# Reshaping a helical minibinder around a mixed polar and greasy loop surface

The patch of target addressed here is made of loops, and its chemistry is mixed. Acidic side chains sit close to an isoleucine, a threonine, a pair of cysteines, a phenylalanine and a tyrosine. Several glycines leave stretches of backbone exposed, and an arginine adds positive charge at one edge. A binder therefore has to answer charge, cover greasy surface and satisfy exposed backbone, all at once.

The target is a DUF6970 domain-containing protein from Bacteroidota. The binder is a 90-residue helical minibinder. Every structure described below, and every gain or loss in binding, was computed; none was measured.

Target sequence: MDALIDKLKKDELTYPPAAVYQYNYNNQRVYFVPAPCCDFFSTLYNDSCRVIAHPDGGITGRGDGRATDFFELRTDEVKIWEDIRKP

Starting binder sequence: GLRRIRREVQRRFREFVRENPNISLAELRRIIRRYRRLARRAGVPEDVLRLAEEEGVPIDRFEDFPLTSQQHRAVVTFKLLRRQLRRLEQ

In silico complex, binder last:
């Protein structure tokens, strides 16, 4: 996740600020990055930092149709990083 | 620049239309309300949003405003959604 956070620090600032969250989901540690804005997807990563789903976002807000139960089943939320740069 | 962002959004919007041929008016109105909120939160000025709601405004008109990339994406998508709603209401 450190490499992902380093990439996010280099991206254009967004509102709301970029963030990375850690959760338990289906007995796995996962990392969730909310959509930066607009027509972009959110991204859900496994503990090896590989993309497993885009649970929401996109033009409709409904993501890619994977992990549709993520927001219901996720537990143990920890915000592990938030962009503190101001617009 | 903003021209490239407009073209990108237009391409993604065509994909959205293709992938959702049976979208209801209610669902499209829900998505439009979402983009109005996204544009406001991103700081798009209200007069620019009002312009986007008007008929006959060309999609490239928003390149004339000093918008950030996020603001531009939000307002262009909002305009395209408004156009689609009008097409489906006829």
């Amino acid at each position: 996740m450190d490499a992902l956070i380093d990439k996010l620090k280099k991206d254009e600032l967004t509102y709301p600020p970029a963030a990375v969250y850690q959760y338990n989901y289906n007995n796995q540690r996962v990392y969730f990055v909310p959509a930066p804005c607009c027509d972009f997807f959110s991204t859900l990563y496994n503990d090896s930092c590989r993309v497993i789903a885009h649970p929401d976002g996109g033009i409709t807000g409904r993501g890619d149709g994977r992990a549709t139960d993520f927001f219901e089943l996720r537990t143990d939320e920890v915000k592990i990083w938030e962009d503190i740069r101001k617009p | 620049g903003l021209r490239r962002i407009r073209r990108e959004v237009q391409r993604r919007f065509r994909e959205f239309v293709r992938e959702n041929p049976n979208i209801s008016l209610a669902e499209l109105r829900r998505i439009i309300r979402r983009y109005r909120r996204l544009a406001r939160r991103a700081g798009v000025p209200e007069d620019v949003l009002r312009l986007a709601e008007e008929e006959g405004v060309p999609i490239d008109r928003f390149e004339d405003f000093p918008l950030t990339s996020q603001q531009h994406r939000a307002v262009v998508t909002f305009k395209l959604l408004r156009r689609q709603l009008r097409r489906l209401e006829q």

In the starting model, three binder helices did the work. On helix 1, Arg12 paired with target Asp39 and Phe16 lay against target Ile59 and Thr60. On helix 2, Glu27 paired with target Arg62, while Arg30, Arg34 and Tyr35 hydrogen-bonded to target backbone. On helix 5, Ser69 and Gln70 met target Glu12, Thr14, Tyr15 and Cys37, and Arg73 reached target Cys38, Asp39 and Phe40.

Each mutant below was built on the best design so far and compared with it.

## Arg36→Trp + Leu81→Tyr

Binder Arg36, on helix 2, had no steady contact with the target. Binder Leu81, on helix 5, only grazed target Ile59. The two substitutions together were predicted to leave the binder holding the target more tightly, so both were carried forward. Tyr81 now packed against Ile59, while Trp36 still touched nothing. The larger aromatic side chain may have helped by covering more of Ile59, but the pair was never separated, so Trp36 could also have contributed.

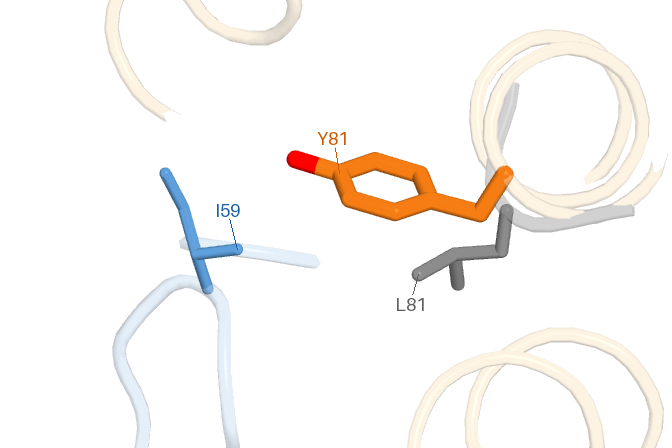
The Leu81→Tyr substitution beside target Ile59, with the old side chain in gray, the new one in orange and the target residue in blue. Dashes in these pictures mark polar contacts in a single prediction; some don't hold up in repeat predictions, and the text doesn't count them.

## Arg34→Ser + Tyr81→Met

Binder Arg34, on helix 2, hydrogen-bonded to the backbone of target Cys38 and lay against Thr60 and Gly61. Tyr81 covered Ile59. This mutant looked like a far worse binder than the best design so far, by prediction, and was set aside. The model gave no trustworthy placement, so new contacts cannot be read from it. Serine is much shorter than arginine and uncharged, so it probably could not replace what Arg34 had offered; the share owed to Met81 is unknown.

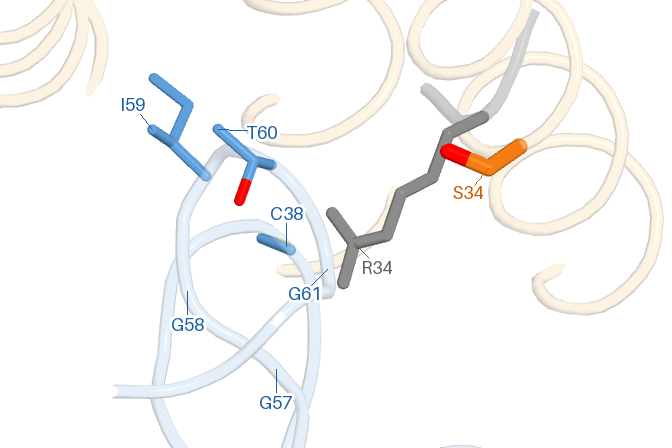
The Arg34→Ser substitution near target Cys38, Gly57, Gly58, Ile59, Thr60 and Gly61.

## Phe16→Ile + Arg73→Leu

Binder Phe16, on helix 1, packed on target Ile59 and Thr60. Binder Arg73, on helix 5, packed on Cys38 and Phe40. For this mutant, predicted binding to the target was much lower, and neither substitution was kept. No reliable bound arrangement emerged. One substitution removed an aromatic ring and the other a positive charge near Asp39, and either loss might have mattered.

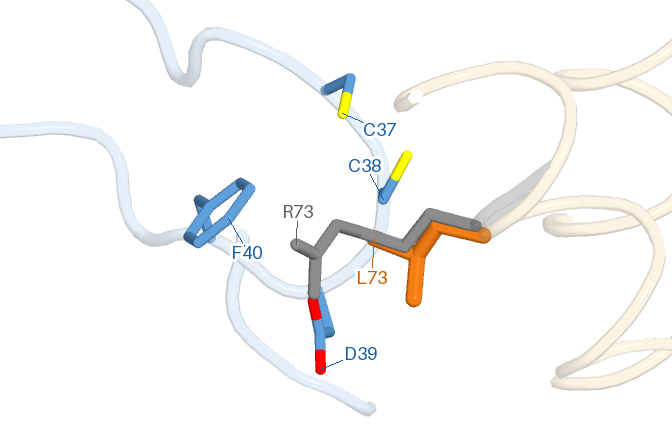
The Arg73→Leu substitution, laid onto the earlier design's pose, near target Cys37, Cys38, Asp39 and Phe40.

## Phe16→Met + Glu27→Asp + Tyr35→Glu

Phe16 covered target Ile59 and Thr60, and binder Glu27 held a salt bridge to target Arg62. Binder Tyr35, in the middle of helix 2, packed on Cys38, Asp39 and Ile59 and hydrogen-bonded to the Ile59 backbone. The triple mutant was predicted to bind far less tightly, so the best design stood. Its binding position could not be modelled with confidence. Glu35 would have brought negative charge towards target Asp39, a likely source of repulsion, though three changes at once leave the blame undivided.

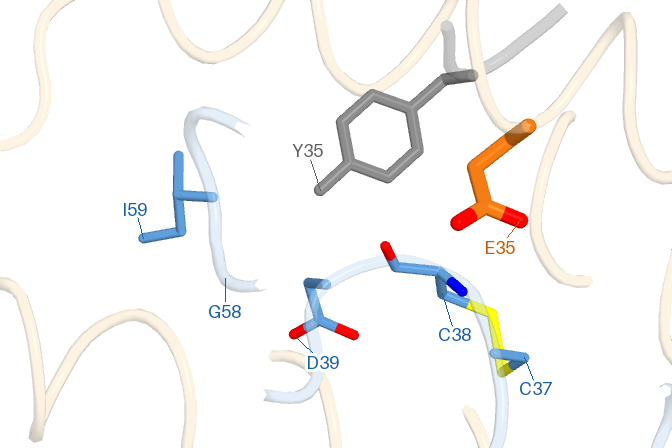
The Tyr35→Glu substitution near target Cys37, Cys38, Asp39, Gly58 and Ile59.

## Arg73→Asp + Tyr81→Pro

Arg73 rested on target Cys38 and Phe40, and Tyr81 on Ile59. The mutant looked like a much worse binder than the best design so far, again by prediction, and was dropped. The computed pose was too uncertain to interpret. Asp73 would have reversed the charge near target Asp39, which probably hurt. Proline is also a poor fit within a helix, so position 81 may share the cost.

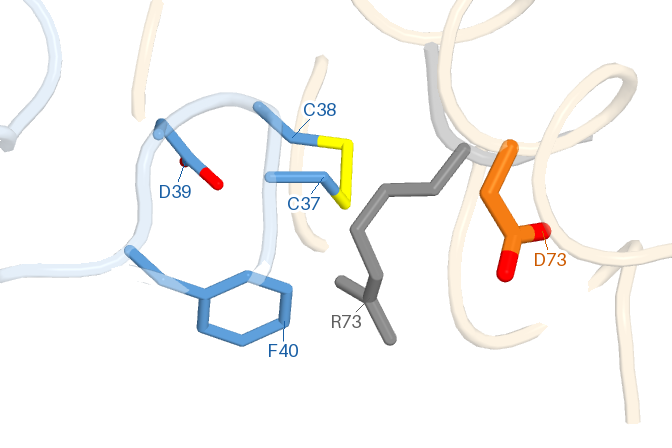
The Arg73→Asp substitution near target Cys37, Cys38, Asp39 and Phe40.

## Tyr35→Arg + Leu38→Asn

Tyr35 packed on target Cys38, Asp39 and Ile59 and hydrogen-bonded to the Ile59 backbone. Its helix 2 neighbor Leu38 packed on Cys38. Predicted binding was lower for this mutant, and the best design was unchanged. Here the pose could be read: Arg35 hydrogen-bonded to the backbone of Cys38 but lost the packing, while Asn38 still lay against Cys38. Ile31 gained contact with Ile59, and Arg34 lost its bond to the Cys38 backbone. The missing tyrosine ring is a plausible reason for the drop.

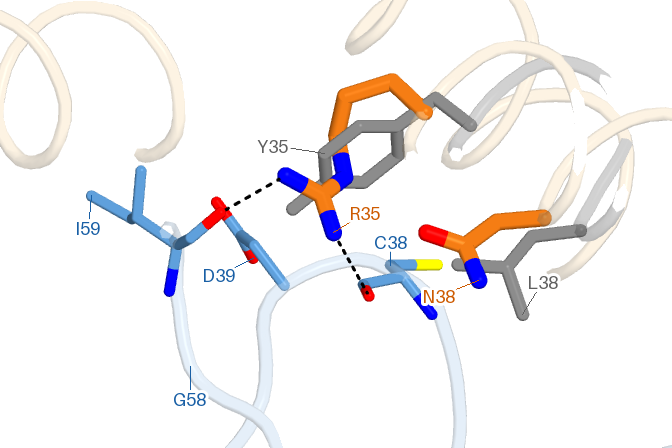
The Tyr35→Arg and Leu38→Asn substitutions near target Cys38, Asp39, Gly58 and Ile59.

## Phe16→Ile + Arg41→Asp

Phe16 again covered target Ile59 and Thr60. Binder Arg41, near the end of helix 2, packed on target Tyr15 and Pro16. This mutant was predicted to hold the target far less tightly, and it was not adopted. The model did not settle on a dependable pose. Ile16 offers no aromatic ring, and Asp41 is shorter than arginine with the opposite charge; the result does not say which mattered more.

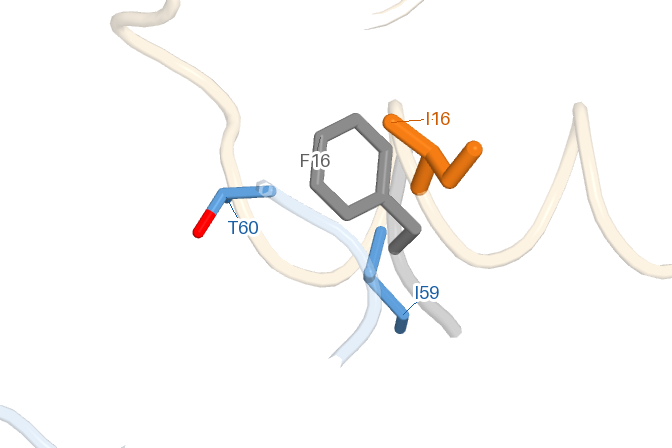
The Phe16→Ile substitution near target Ile59 and Thr60.

## Arg12→Met + Arg34→Phe

Binder Arg12, on helix 1, packed on target Asp39 and formed a salt bridge with it. Arg34 bonded to the Cys38 backbone and packed on Thr60 and Gly61. The mutant was predicted to be a far worse binder, and both arginines stayed. No contacts could be assigned with confidence. Phenylalanine has bulk, but its side chain cannot hydrogen-bond to the backbone as Arg34 did, a likely part of the loss.

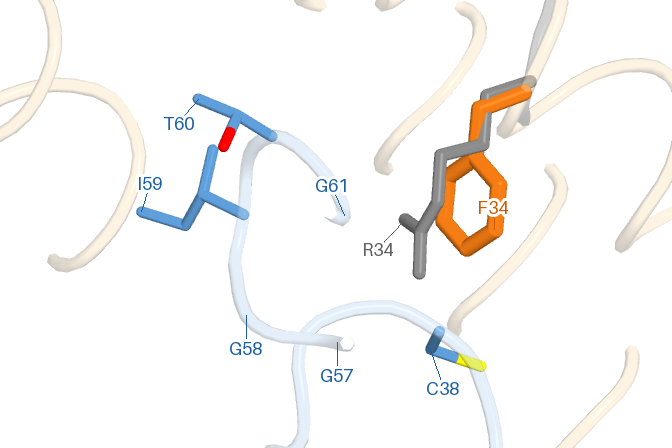
The Arg34→Phe substitution, laid onto the earlier design's pose, near target Cys38, Gly57, Gly58, Ile59, Thr60 and Gly61.

## Arg12→Val + Asp64→Gly

Arg12 still paired with target Asp39. Binder Asp64, on helix 4, had no steady contact with the target. For this mutant, predicted binding was higher, and both substitutions joined the best design. Val12 now packed on Ile59, Arg73 formed a salt bridge with Asp39, and Arg34 gained a bond to the Gly58 backbone. Arg73 may have made up for the charge lost at position 12. Gly64 touched nothing, so the contacts do not show whether it helped.

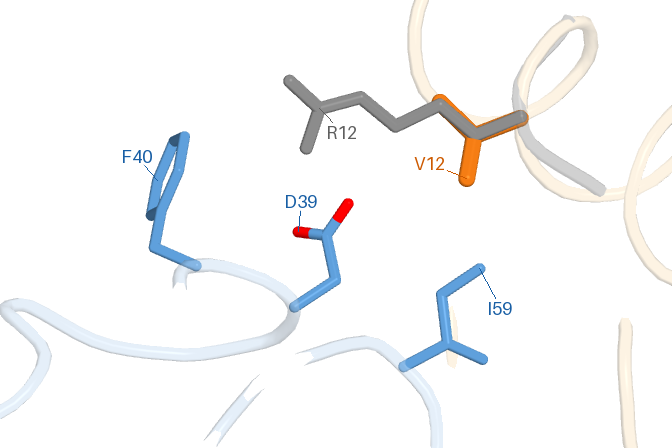
The Arg12→Val substitution near target Asp39, Phe40 and Ile59.

## Val12→Arg + Glu54→Gly

Val12 packed on target Ile59, while binder Glu54, in a loop, lay clear of the target. The mutant looked like a worse binder than the best design so far in the prediction, so Val12 and Glu54 remained. Arg12 regained its salt bridge with Asp39 and also touched Ile59, and Tyr81 hydrogen-bonded to Asp39. Elsewhere, Arg34 lost its Gly58 bond and its packing on Thr60, and Arg41 left Tyr15. Those losses may have outweighed the gains.

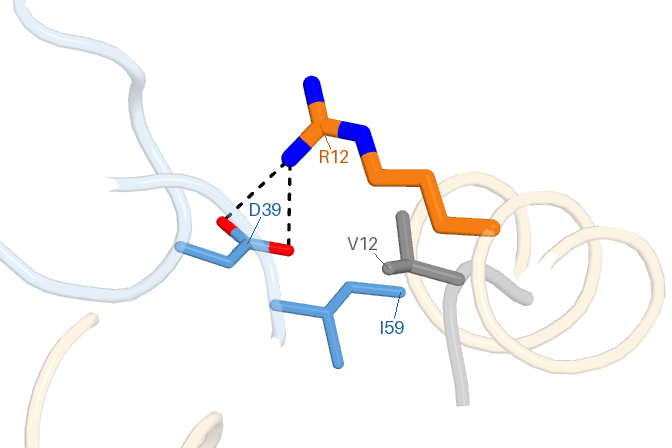
The Val12→Arg substitution, made alongside Glu54→Gly, near target Asp39 and Ile59.

## Val12→Arg + Pro58→Asp

Val12 was again the residue on target Ile59; binder Pro58, in a loop, made no steady contact. This mutant was predicted to bind less tightly than the best design so far, and it was not carried forward. Arg12 packed on Asp39, paired with its charge and hydrogen-bonded to its backbone, yet no longer covered Ile59. Asp58 stayed away from the target. The contacts do not explain why a richer set of polar links came with weaker predicted binding.

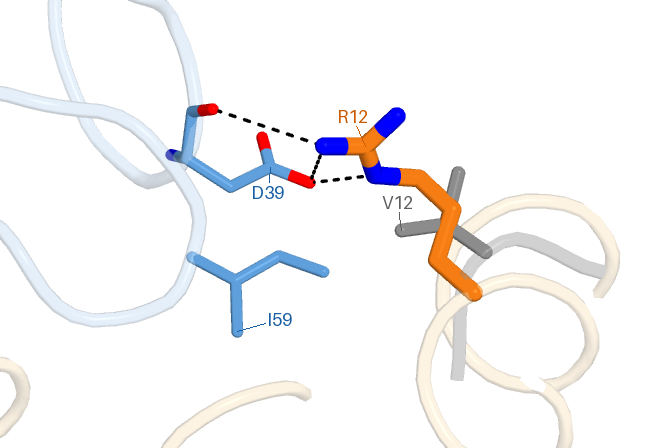
The Val12→Arg substitution, made alongside Pro58→Asp, near target Asp39 and Ile59.

## Tyr35→Val + Arg73→Leu

Tyr35 packed on target Cys38 and Ile59 and bonded to the backbone of both. Arg73 packed on Cys38 and Phe40 and formed a salt bridge with Asp39. Predicted binding was much lower, so both residues were retained. Val35 only brushed Ile59. Leu73 kept its packing but, being uncharged, could not keep the salt bridge. Phe16 also lost Thr60, and Leu38 lost Cys38. The combined loss of polar links probably contributed.

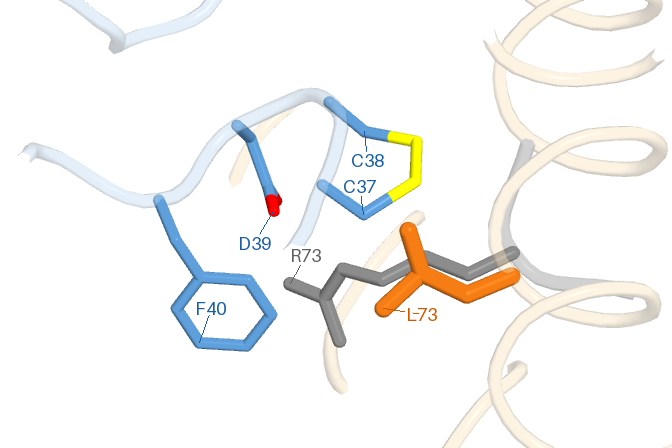
The Arg73→Leu substitution, made alongside Tyr35→Val, near target Cys37, Cys38, Asp39 and Phe40.

## Ala39→Phe + Arg41→Ser

Binder Ala39, on helix 2, did not touch the target, while Arg41 packed on target Tyr15 and Pro16. The mutant was predicted to be a far worse binder and was rejected. Ser41 made only slight contact with Tyr15, Phe39 made none, and Tyr35 lost its packing on Ile59. Serine's small size likely explains the lost cover at position 41, but not necessarily the whole fall in predicted binding.

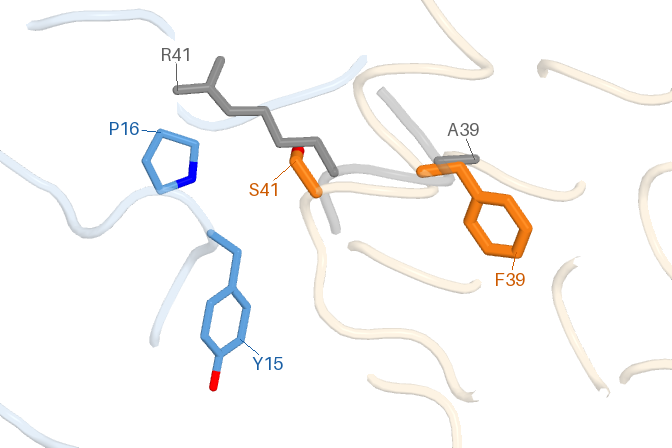
The Arg41→Ser and Ala39→Phe substitutions near target Tyr15 and Pro16.

## Glu27→Asp + Arg73→Glu + Ala74→Met

Glu27 paired with target Arg62, Arg73 paired with target Asp39, and binder Ala74, on helix 5, lightly touched Cys38. The triple mutant was predicted to bind far less tightly, and the best design held. No pose was clear enough to describe. Glu73 would have set negative charge against Asp39, a likely penalty, though the other two substitutions cannot be cleared.

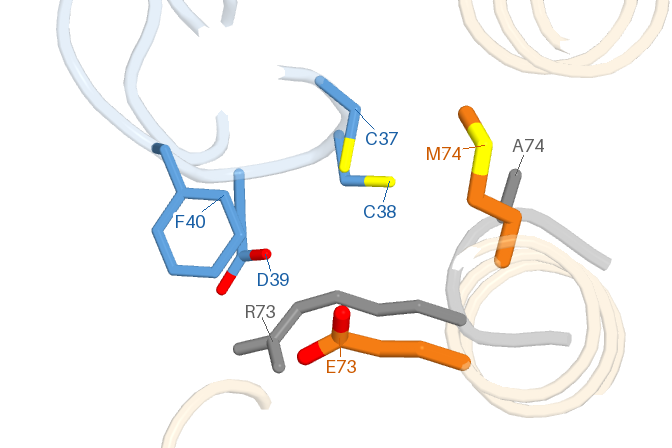
The Arg73→Glu and Ala74→Met substitutions, laid onto the earlier design's pose, near target Cys37, Cys38, Asp39 and Phe40.

## Phe16→Ile + Arg73→Lys

Phe16 packed on target Ile59 and Thr60; Arg73 packed on Cys38 and Phe40 and paired with Asp39. For this mutant, predicted binding was much lower, and the original pair stayed. The modelled placement was unreliable. Lysine preserves the positive charge, so charge alone does not account for the result. The loss of the ring at position 16 may have been important.

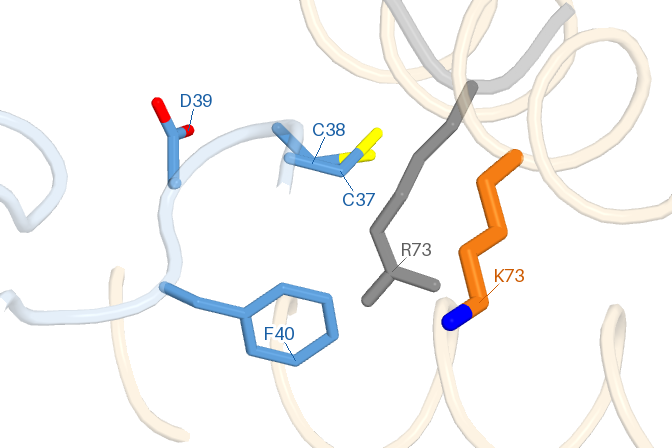
The Arg73→Lys substitution near target Cys37, Cys38, Asp39 and Phe40.

## Val12→Ile + Glu27→Asn + Ala74→Leu

Val12 packed on target Ile59, Glu27 paired with target Arg62, and Ala74 grazed Cys38. The mutant looked like a far worse binder than the best design so far, as computed, and was discarded. Its pose could not be trusted. Asn27 has no charge with which to pair with Arg62, which probably cost something; the effects of Ile12 and Leu74 remain unresolved.

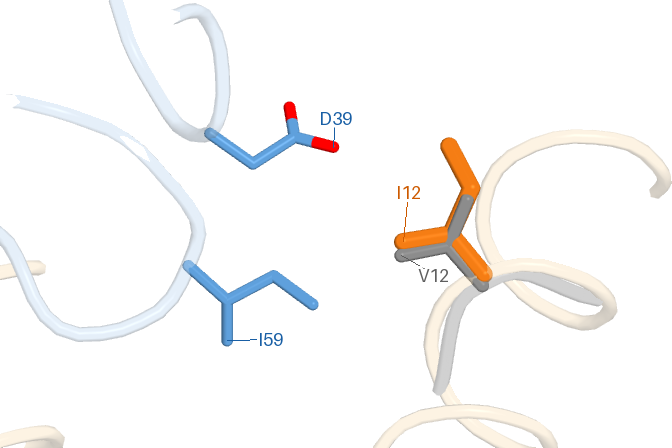
The Val12→Ile substitution, laid onto the earlier design's pose, near target Asp39 and Ile59.

## Glu8→Ile + Val12→Arg + Thr77→Phe

Val12 packed on target Ile59. Binder Glu8, on helix 1, and Thr77, on helix 5, had no steady target contacts. The triple mutant was predicted to bind more tightly and became the new best design. Arg12 again paired with Asp39, and Phe77 packed on both Asp39 and Ile59; Ile8 touched nothing. Tyr35 and Tyr81 lost their packing on Ile59, and Arg41 left Tyr15. Phe77's new aromatic surface may have compensated, although its effect was not isolated.

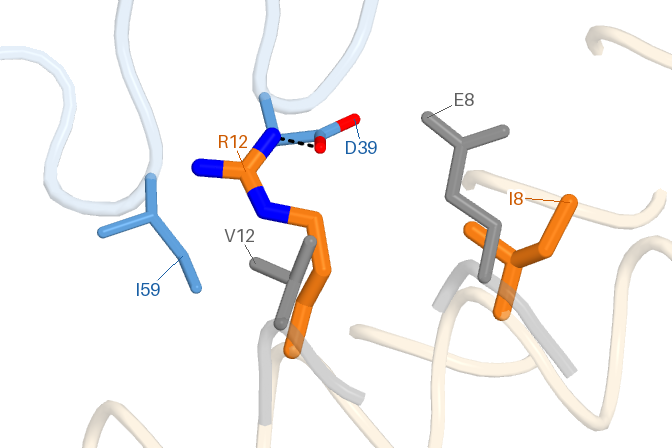
The Val12→Arg and Glu8→Ile substitutions near target Asp39 and Ile59.

## The best design overall

This last mutant was the best overall, with predicted binding far stronger than the starting design's. It differs from the start by Glu8→Ile, Arg36→Trp, Asp64→Gly, Thr77→Phe and Leu81→Tyr; position 12 returned to arginine.

Final binder sequence: GLRRIRRIVQRRFREFVRENPNISLAELRRIIRRYWRLARRAGVPEDVLRLAEEEGVPIDRFEGFPLTSQQHRAVVFFKLYRRQLRRLEQ

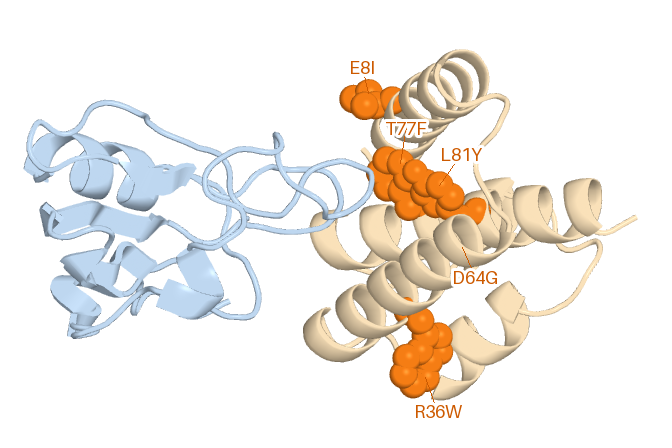
The whole final complex, with the target in pale blue, the binder in pale orange and the side chains that differ from the start as orange spheres.

## What this target wants from a binder

The predictions favor an aromatic side chain at binder position 16, against target Ile59 and Thr60. Isoleucine and methionine there always accompanied large predicted losses, though never alone. Tyrosine is favored at 35, where it combines packing with backbone hydrogen bonding; glutamate, arginine and valine all appeared in mutants predicted to be weaker. Phenylalanine at 77 offers another way to cover Ile59.

Arginine is favored at 73, beside target Asp39 and Phe40. Leucine, aspartate, glutamate and lysine all came with large predicted losses, but always with other substitutions. Arginine at 34 suits the exposed backbone, and glutamate at 27 suits target Arg62. A long arginine at 41 also looks safer than serine or aspartate, although its contact with Tyr15 was not essential in the final model.

Position 12 depends on its surroundings: valine and arginine each appeared in designs predicted to improve. Position 81 favored tyrosine early on, but its packing on Ile59 was gone from the final model. Any benefits of Ile8, Trp36 and Gly64 remain unexplained by direct contacts.

The choices to avoid, as the predictions have it, are negative charge facing Asp39, small or flexible replacements for the aromatic residues on Ile59, and loss of the arginines that serve the loop backbone and acidic side chains. Because most substitutions came in groups, these are preferences to test one at a time, not settled rules.